The target is a DNA-binding helix-turn-helix domain protein from an unclassified Dolichocephalovirinae virus, and the sequence may be just one domain of it. The site is mostly helical and mixes basic side chains with polar and nonpolar ones.

Target sequence: MGRPATVDPMDVVAFVRAGNLAAEAARQFNISRVRVRQILLDKAPDLIPNKPRNVPRDEARAMKRRQKNLMKETLDALTSTQTKVEAAAKLDLTVSGLNSRIARLGIEHKVALEDRTADLKERTRKALKAAPSKAQAARDLGISPSGLNSRIERFGLVDPFNPLLAANG

Starting design, an 81-residue minibinder: SREEARRAARRANELFNQGLDLLEELVDAGVDASEFYEALERYLEPPPNLSSYAERAAEAERDLERYRRELERARRRARRR

Folding the sequences together gives this model.
Amino acid sequence: MGRPATVDPMDVVAFVRAGNLAAEAARQFNISRVRVRQILLDKAPDLIPNKPRNVPRDEARAMKRRQKNLMKETLDALTSTQTKVEAAAKLDLTVSGLNSRIARLGIEHKVALEDRTADLKERTRKALKAAPSKAQAARDLGISPSGLNSRIERFGLVDPFNPLLAANG
Amino acid sequence: SREEARRAARRANELFNQGLDLLEELVDAGVDASEFYEALERYLEPPPNLSSYAERAAEAERDLERYRRELERARRRARRR
């Protein structure tokens, strides 16, 4: 007749999926270890470590866009918040992770947050005293009303627009 | 020193950007870039502290050298026909 029957690739897959080694499958099915690997690559790549096989072009492009957006996201977080703790939280990072990202991006000169904390507190205090409303104070500082509320709490400032926080002894 | 760690961080960033370009070339050439993609994903995430960047830069240099050789081999095969 012909040569011995060929191996059904799905039998090899089932054998390995049951927890057997590729070398055991090679012996069990009387095929080379190379052939077992070819079968697994073709029929059950989930059984081979180190997946995926090829990076799709769209994923490669997305990573490049992610890197370009990383600079913008980091600068936006730093300028829209009062502290590195807040900026890090907004970026889902620790403060140490944020410092690492700042160094990676080379933007330390653009972001001197520690040297500017006292300046930021004083500018916020002055805006609160000068403005006729909290909404105007937020606009004068270039931040949202919730951002202003966060600064008031963070810096321990008096909110002159909240009668429940009027000074008491 | 802190100055050395900052230089390493900027070097790692330069190497990472080169890696992004290389990744696109590898994909275009049909090279299996899955390990390189995973390495770039790790490099995209900031390390827990600044001192880790010297090691990261060294790893990135090795990865770039290896995968540039893979790309060149793939392009030679394609031209041979």

Every structure here, and every verdict on whether binding rises, falls or holds, is computed rather than measured. Each candidate is built on the best design so far and compared with it. Substituted residues are the binder's, and the residues they touch are the target's.

The first candidate changes glutamate 38 to arginine and leucine 44 to methionine, both in the second helix. Glu38 makes no lasting contact, while Leu44 rests against Arg66 and hydrogen-bonds through its backbone to Arg104. Predicted affinity increases, and both substitutions carry forward. Arg38 stays out of contact, whereas Met44 keeps those interactions and adds Met63 and Gln67. Its flexible side chain probably fits this surface better, though neither substitution is tested alone.

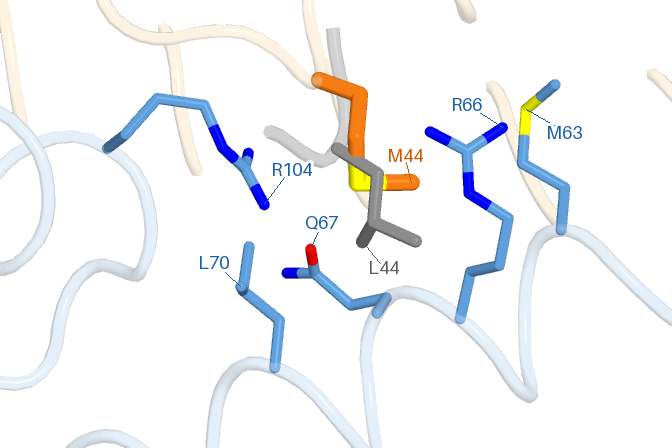
Leucine 44 to methionine near target Met63, Arg66, Gln67, Leu70 and Arg104, with the old side chain gray, the new one orange and target residues blue. Only one of the repeated predictions is pictured each time, with dashes for its possible hydrogen bonds; only those that persist from model to model count as bonds in the text.

Asn13, in the first helix, lies against Gly106. Change asparagine 13 to valine and the result is a steep decline in predicted binding. No reliable bound arrangement emerges. Asn13 hydrogen-bonds to Gln67 and Arg104 in the starting design, so its amide may offer something valine cannot.

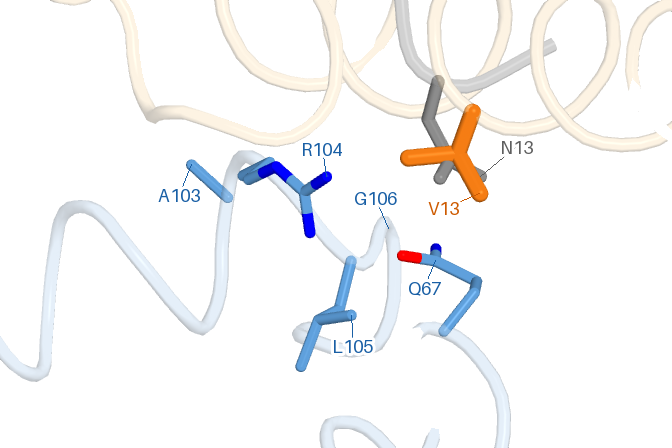
Asparagine 13 to valine, with target Gln67 and Ala103 to Gly106.

Met44 spans Met63, Arg66 and Gln67. Following a change of methionine 44 to asparagine, modelled binding is reduced. Asn44 only grazes Gln67 and Arg104, and is probably too short and polar to cover the patch.

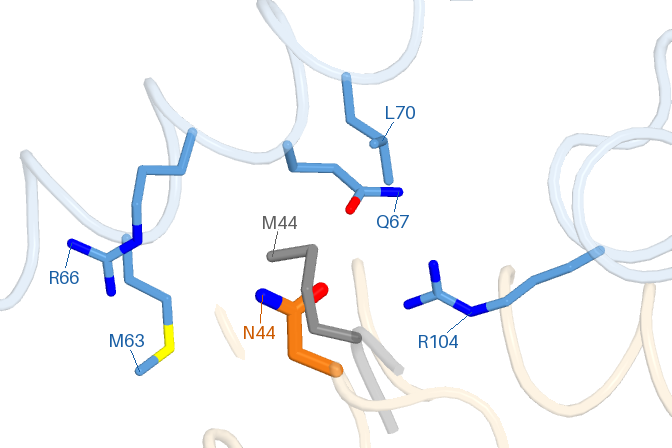
Methionine 44 to asparagine, with target Met63, Arg66, Gln67, Leu70 and Arg104.

The next candidate changes alanine 33 to valine, in a loop where Ala33 makes a backbone hydrogen bond to Asn54. Computed affinity decreases. Val33 touches Val55 but loses that bond, suggesting that the branched side chain shifts the loop unfavorably.

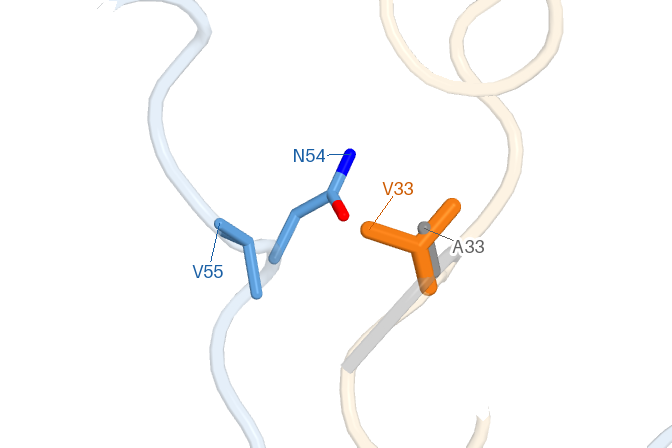
Alanine 33 to valine near target Asn54 and Val55, with the old binder laid onto the new pose.

Glu41, in the second helix, brushes Met63 and Arg66. Switch glutamate 41 to lysine and predicted binding declines. The model cannot place this binder with confidence. Repulsion between the lysine and Arg66 is a plausible cause.

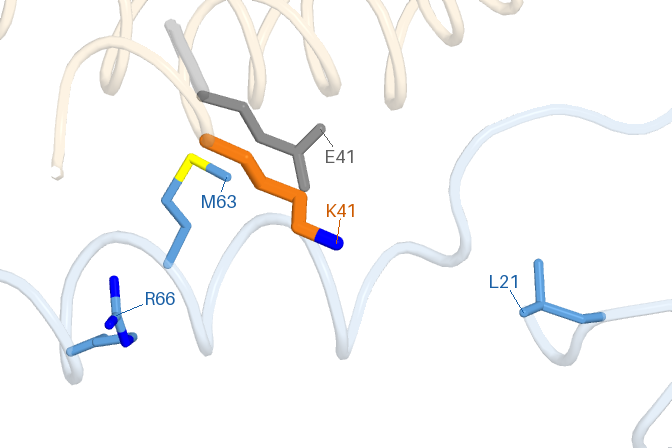
Glutamate 41 to lysine, with target Leu21, Met63 and Arg66.

Another candidate combines asparagine 13 to tyrosine, leucine 20 to aspartate and glutamate 45 to glutamine. Asn13 meets Gly106, Leu20 nestles against Met63, Lys64 and Gln67, and Glu45 skims Arg104. Modelled binding is sharply reduced, with no dependable pose. Burying a charge in place of the central leucine is a likely cost, but the other substitutions may contribute.

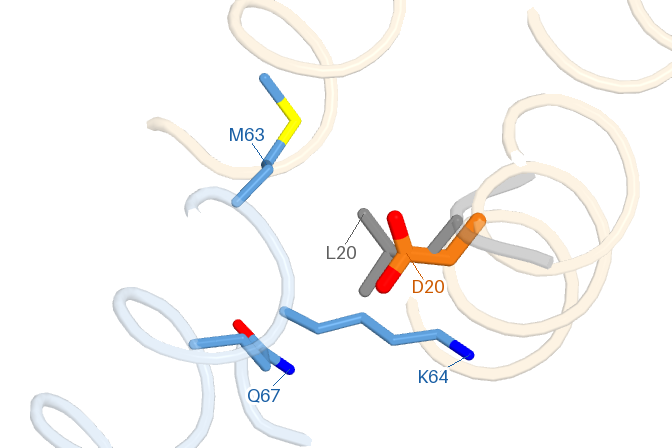
Leucine 20 to aspartate near target Met63, Lys64 and Gln67, with the variant laid onto the earlier design's pose.

Asparagine 17 to serine comes with aspartate 28 to tyrosine, both in the first helix. Asn17 lightly touches Gln67, and Asp28 forms a salt bridge with Arg57. Predicted affinity decreases, and the binder's placement becomes uncertain. Tyrosine cannot supply the charge pair, which may explain the drop, although the serine's share is unknown.

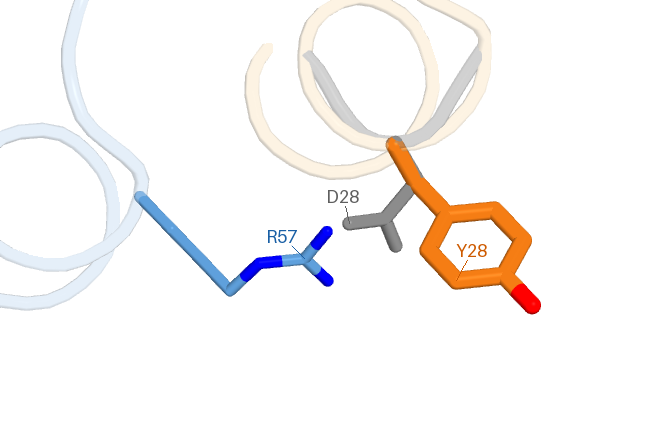
Aspartate 28 to tyrosine near target Arg57, with the variant laid onto the earlier design's pose.

Asp28 pairs with Arg57, Leu40 leans on Met63, and Met44 covers Met63, Arg66 and Gln67. Introduce aspartate 28 to glutamine, leucine 40 to phenylalanine and methionine 44 to glutamine, and computed binding falls steeply. No convincing complex forms. A lost charge, crowding at Met63 and a more polar position 44 could each play a part.

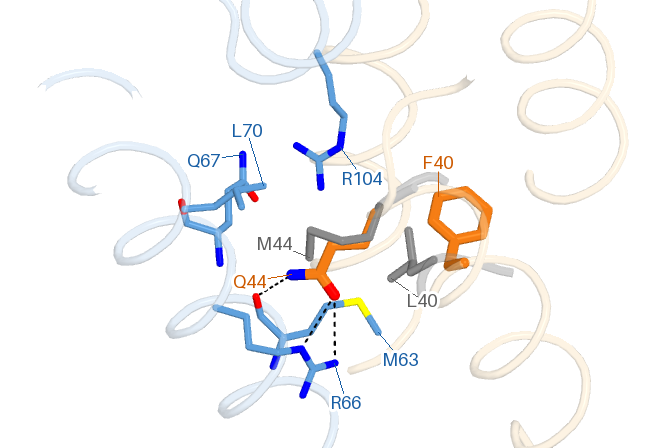
Methionine 44 to glutamine and leucine 40 to phenylalanine, with target Met63, Arg66, Gln67, Leu70 and Arg104.

Glu24 lies along Ala60, Arg61 and Lys64, forming a salt bridge with the lysine, while Tyr37 covers Val55 and Met63. Following glutamate 24 to glutamine and tyrosine 37 to threonine, predicted binding is reduced. The docking is unresolved, but removing both a charge and a broad ring plausibly weakens the grip.

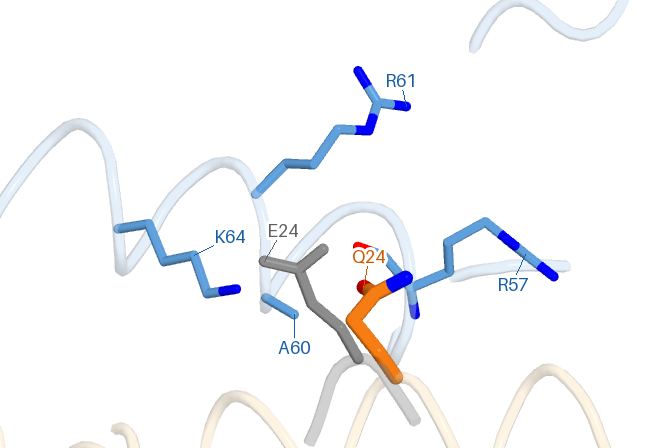
Glutamate 24 to glutamine, with target Arg57, Ala60, Arg61 and Lys64.

The next candidate changes tyrosine 43 to lysine, in the second helix, where Tyr43 has only a glancing contact with Arg104. Predicted affinity increases greatly, and the substitution is kept. Lys43 makes a backbone hydrogen bond to Arg104, and the binder's Asn13 gains bonds to Gln67 and the Leu105 backbone, while two bonds to Ser100 disappear. The effect may be indirect, since these contacts do not readily explain so large a gain.

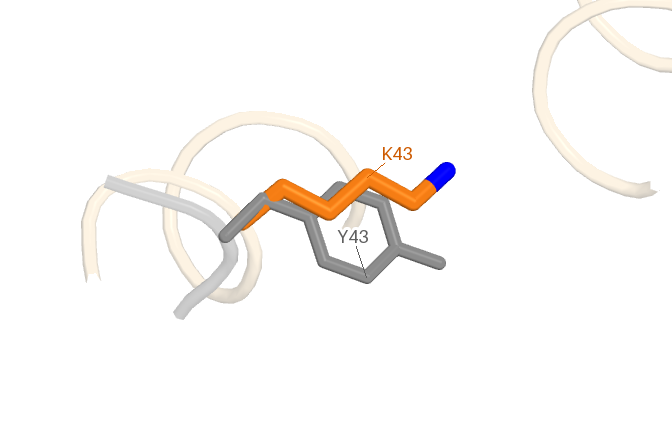
Tyrosine 43 to lysine, with no target residue close enough to be drawn.

Arg2 has no stable partner, Phe16 sits against Gln67 and Arg104, and Gly30 just reaches Asn54. Introduce arginine 2 to glutamate, phenylalanine 16 to isoleucine and glycine 30 to aspartate, and modelled binding improves, so all three carry forward. Each new residue has the same contacts as the old. Added negative charge may suit this basic target, or isoleucine may fit more snugly, but the effects cannot be separated.

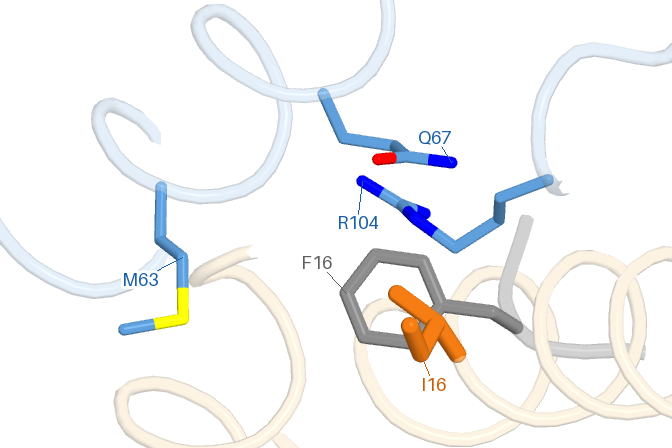
Phenylalanine 16 to isoleucine, with target Met63, Gln67 and Arg104.

Ala9, in the first helix, tucks against Ala103, and Tyr37 lies across Val55, Glu59 and Met63. Following alanine 9 to tryptophan and tyrosine 37 to tryptophan, computed binding is greatly reduced. The model settles on no clear pose. Either large ring might hold the surfaces apart, particularly where only an alanine sat.

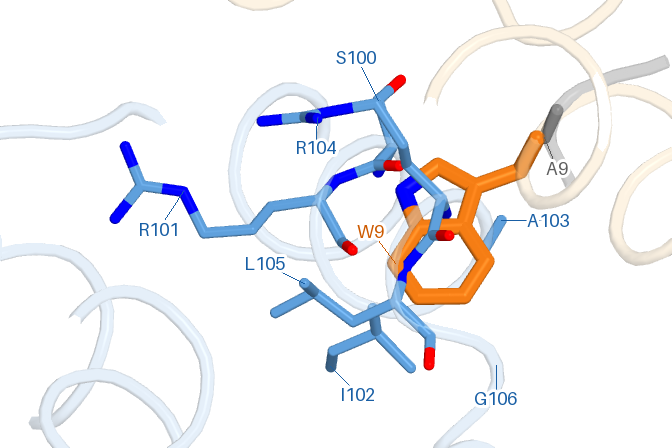
Alanine 9 to tryptophan near target Ser100 to Gly106, with the variant laid onto the earlier design's pose.

Isoleucine 16 to aspartate replaces a side chain lodged against Gln67 and Arg104. Predicted affinity decreases sharply. Asp16 forms a salt bridge with Arg104, but hydrogen bonds from the binder's Asn13 to Arg104 and Asn17 to Gln67 are lost. The new charge pair apparently cannot repay the loss of nonpolar contact and neighboring bonds.

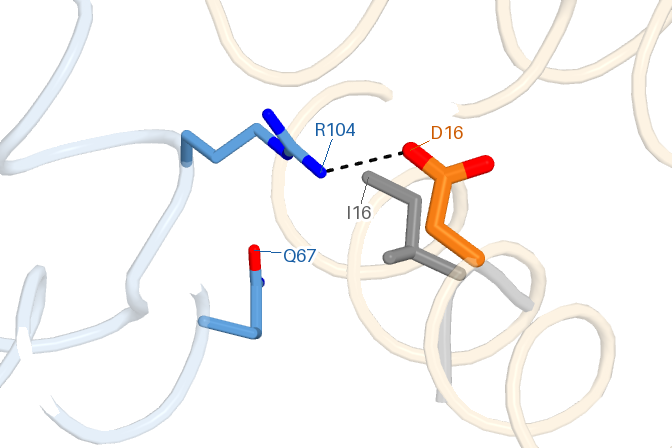
Isoleucine 16 to aspartate, with target Gln67 and Arg104.

Asn17 now hydrogen-bonds to Gln67. Change asparagine 17 to aspartate and there is essentially no shift in predicted binding, so Asn17 stays. Asp17 makes the same bond, probably because it is similar in size and can also accept a hydrogen bond.

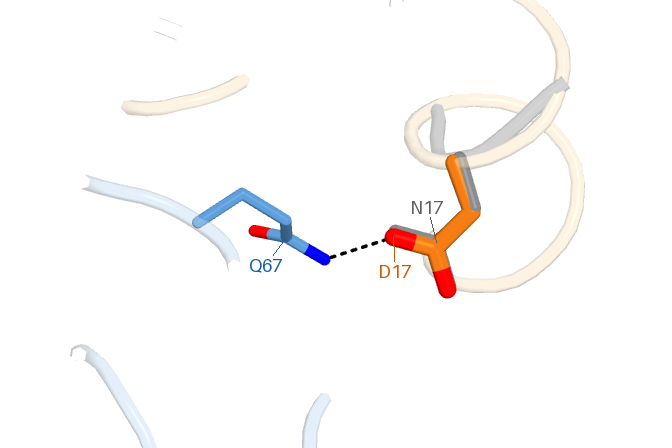
Asparagine 17 to aspartate, with target Gln67.

Glu24 pairs with Lys64, the Ala33 backbone bonds to Asn54, and Leu50, in the third helix, meets Ser100 and Ala103. Following glutamate 24 to alanine, alanine 33 to leucine and leucine 50 to phenylalanine, modelled binding is much reduced, and no trustworthy pose remains. The missing salt bridge or the extra bulk at either other position could be responsible.

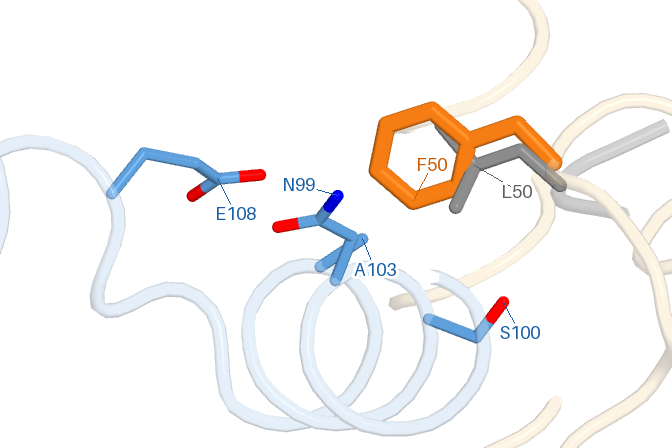
Leucine 50 to phenylalanine near target Asn99, Ser100, Ala103 and Glu108, with the variant laid onto the earlier design's pose.

Alanine 9 to glycine is paired with proline 47 to phenylalanine. Ala9 touches Ala103, while Pro47, in a loop, rests on Ser100 and bonds to it through the backbone. Computed affinity drops steeply. Gly9 only skims Ala103 and Arg104, and Phe47 retains just the backbone bond. Both lose close contact, and they may also loosen the helix and loop.

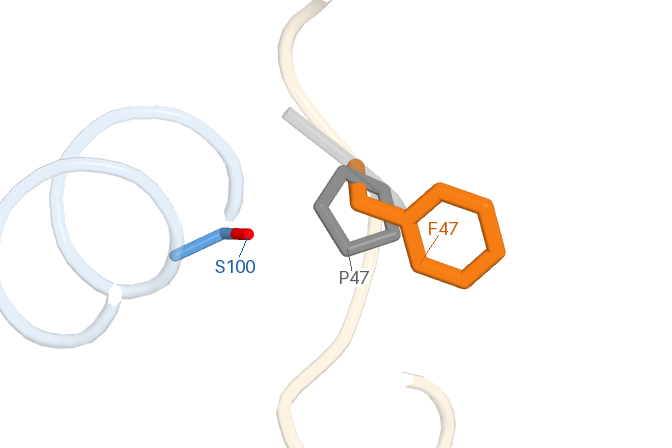
Proline 47 to phenylalanine near target Ser100, with the old binder laid onto the new pose.

The best design overall carries Glu2, Ile16, Asp30, Arg38, Lys43 and Met44. It has a confidently modelled interface and is predicted to bind far better than the start.

Final sequence: SEEEARRAARRANELINQGLDLLEELVDADVDASEFYRALERKMEPPPNLSSYAERAAEAERDLERYRRELERARRRARRR

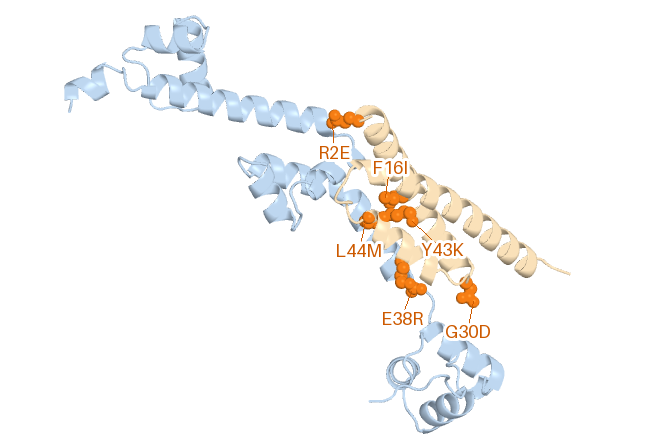
The final complex, with the target pale blue, the binder pale orange and side chains that differ from the start as orange spheres.

Against this target, the predictions favor a nonpolar center, with binder Ile16, Leu20, Tyr37 and Met44 covering target Met63, Gln67 and their neighbors. Around it, binder Asp21 and Glu24 pair with target Lys64, and Asp28 with Arg57, while Asn13 and either asparagine or aspartate at 17 supply hydrogen bonds. Lysine is strongly preferred to tyrosine at binder position 43. The models also favor keeping small residues at 9 and 33, and Pro47 and Leu50 against target Ser100, though most of that evidence comes from combined substitutions. They disfavor aspartate at 16, asparagine at 44, valine at 13 or 33 and lysine at 41 and, less certainly, removing the acids at 24 and 28 or adding bulky rings at close contacts.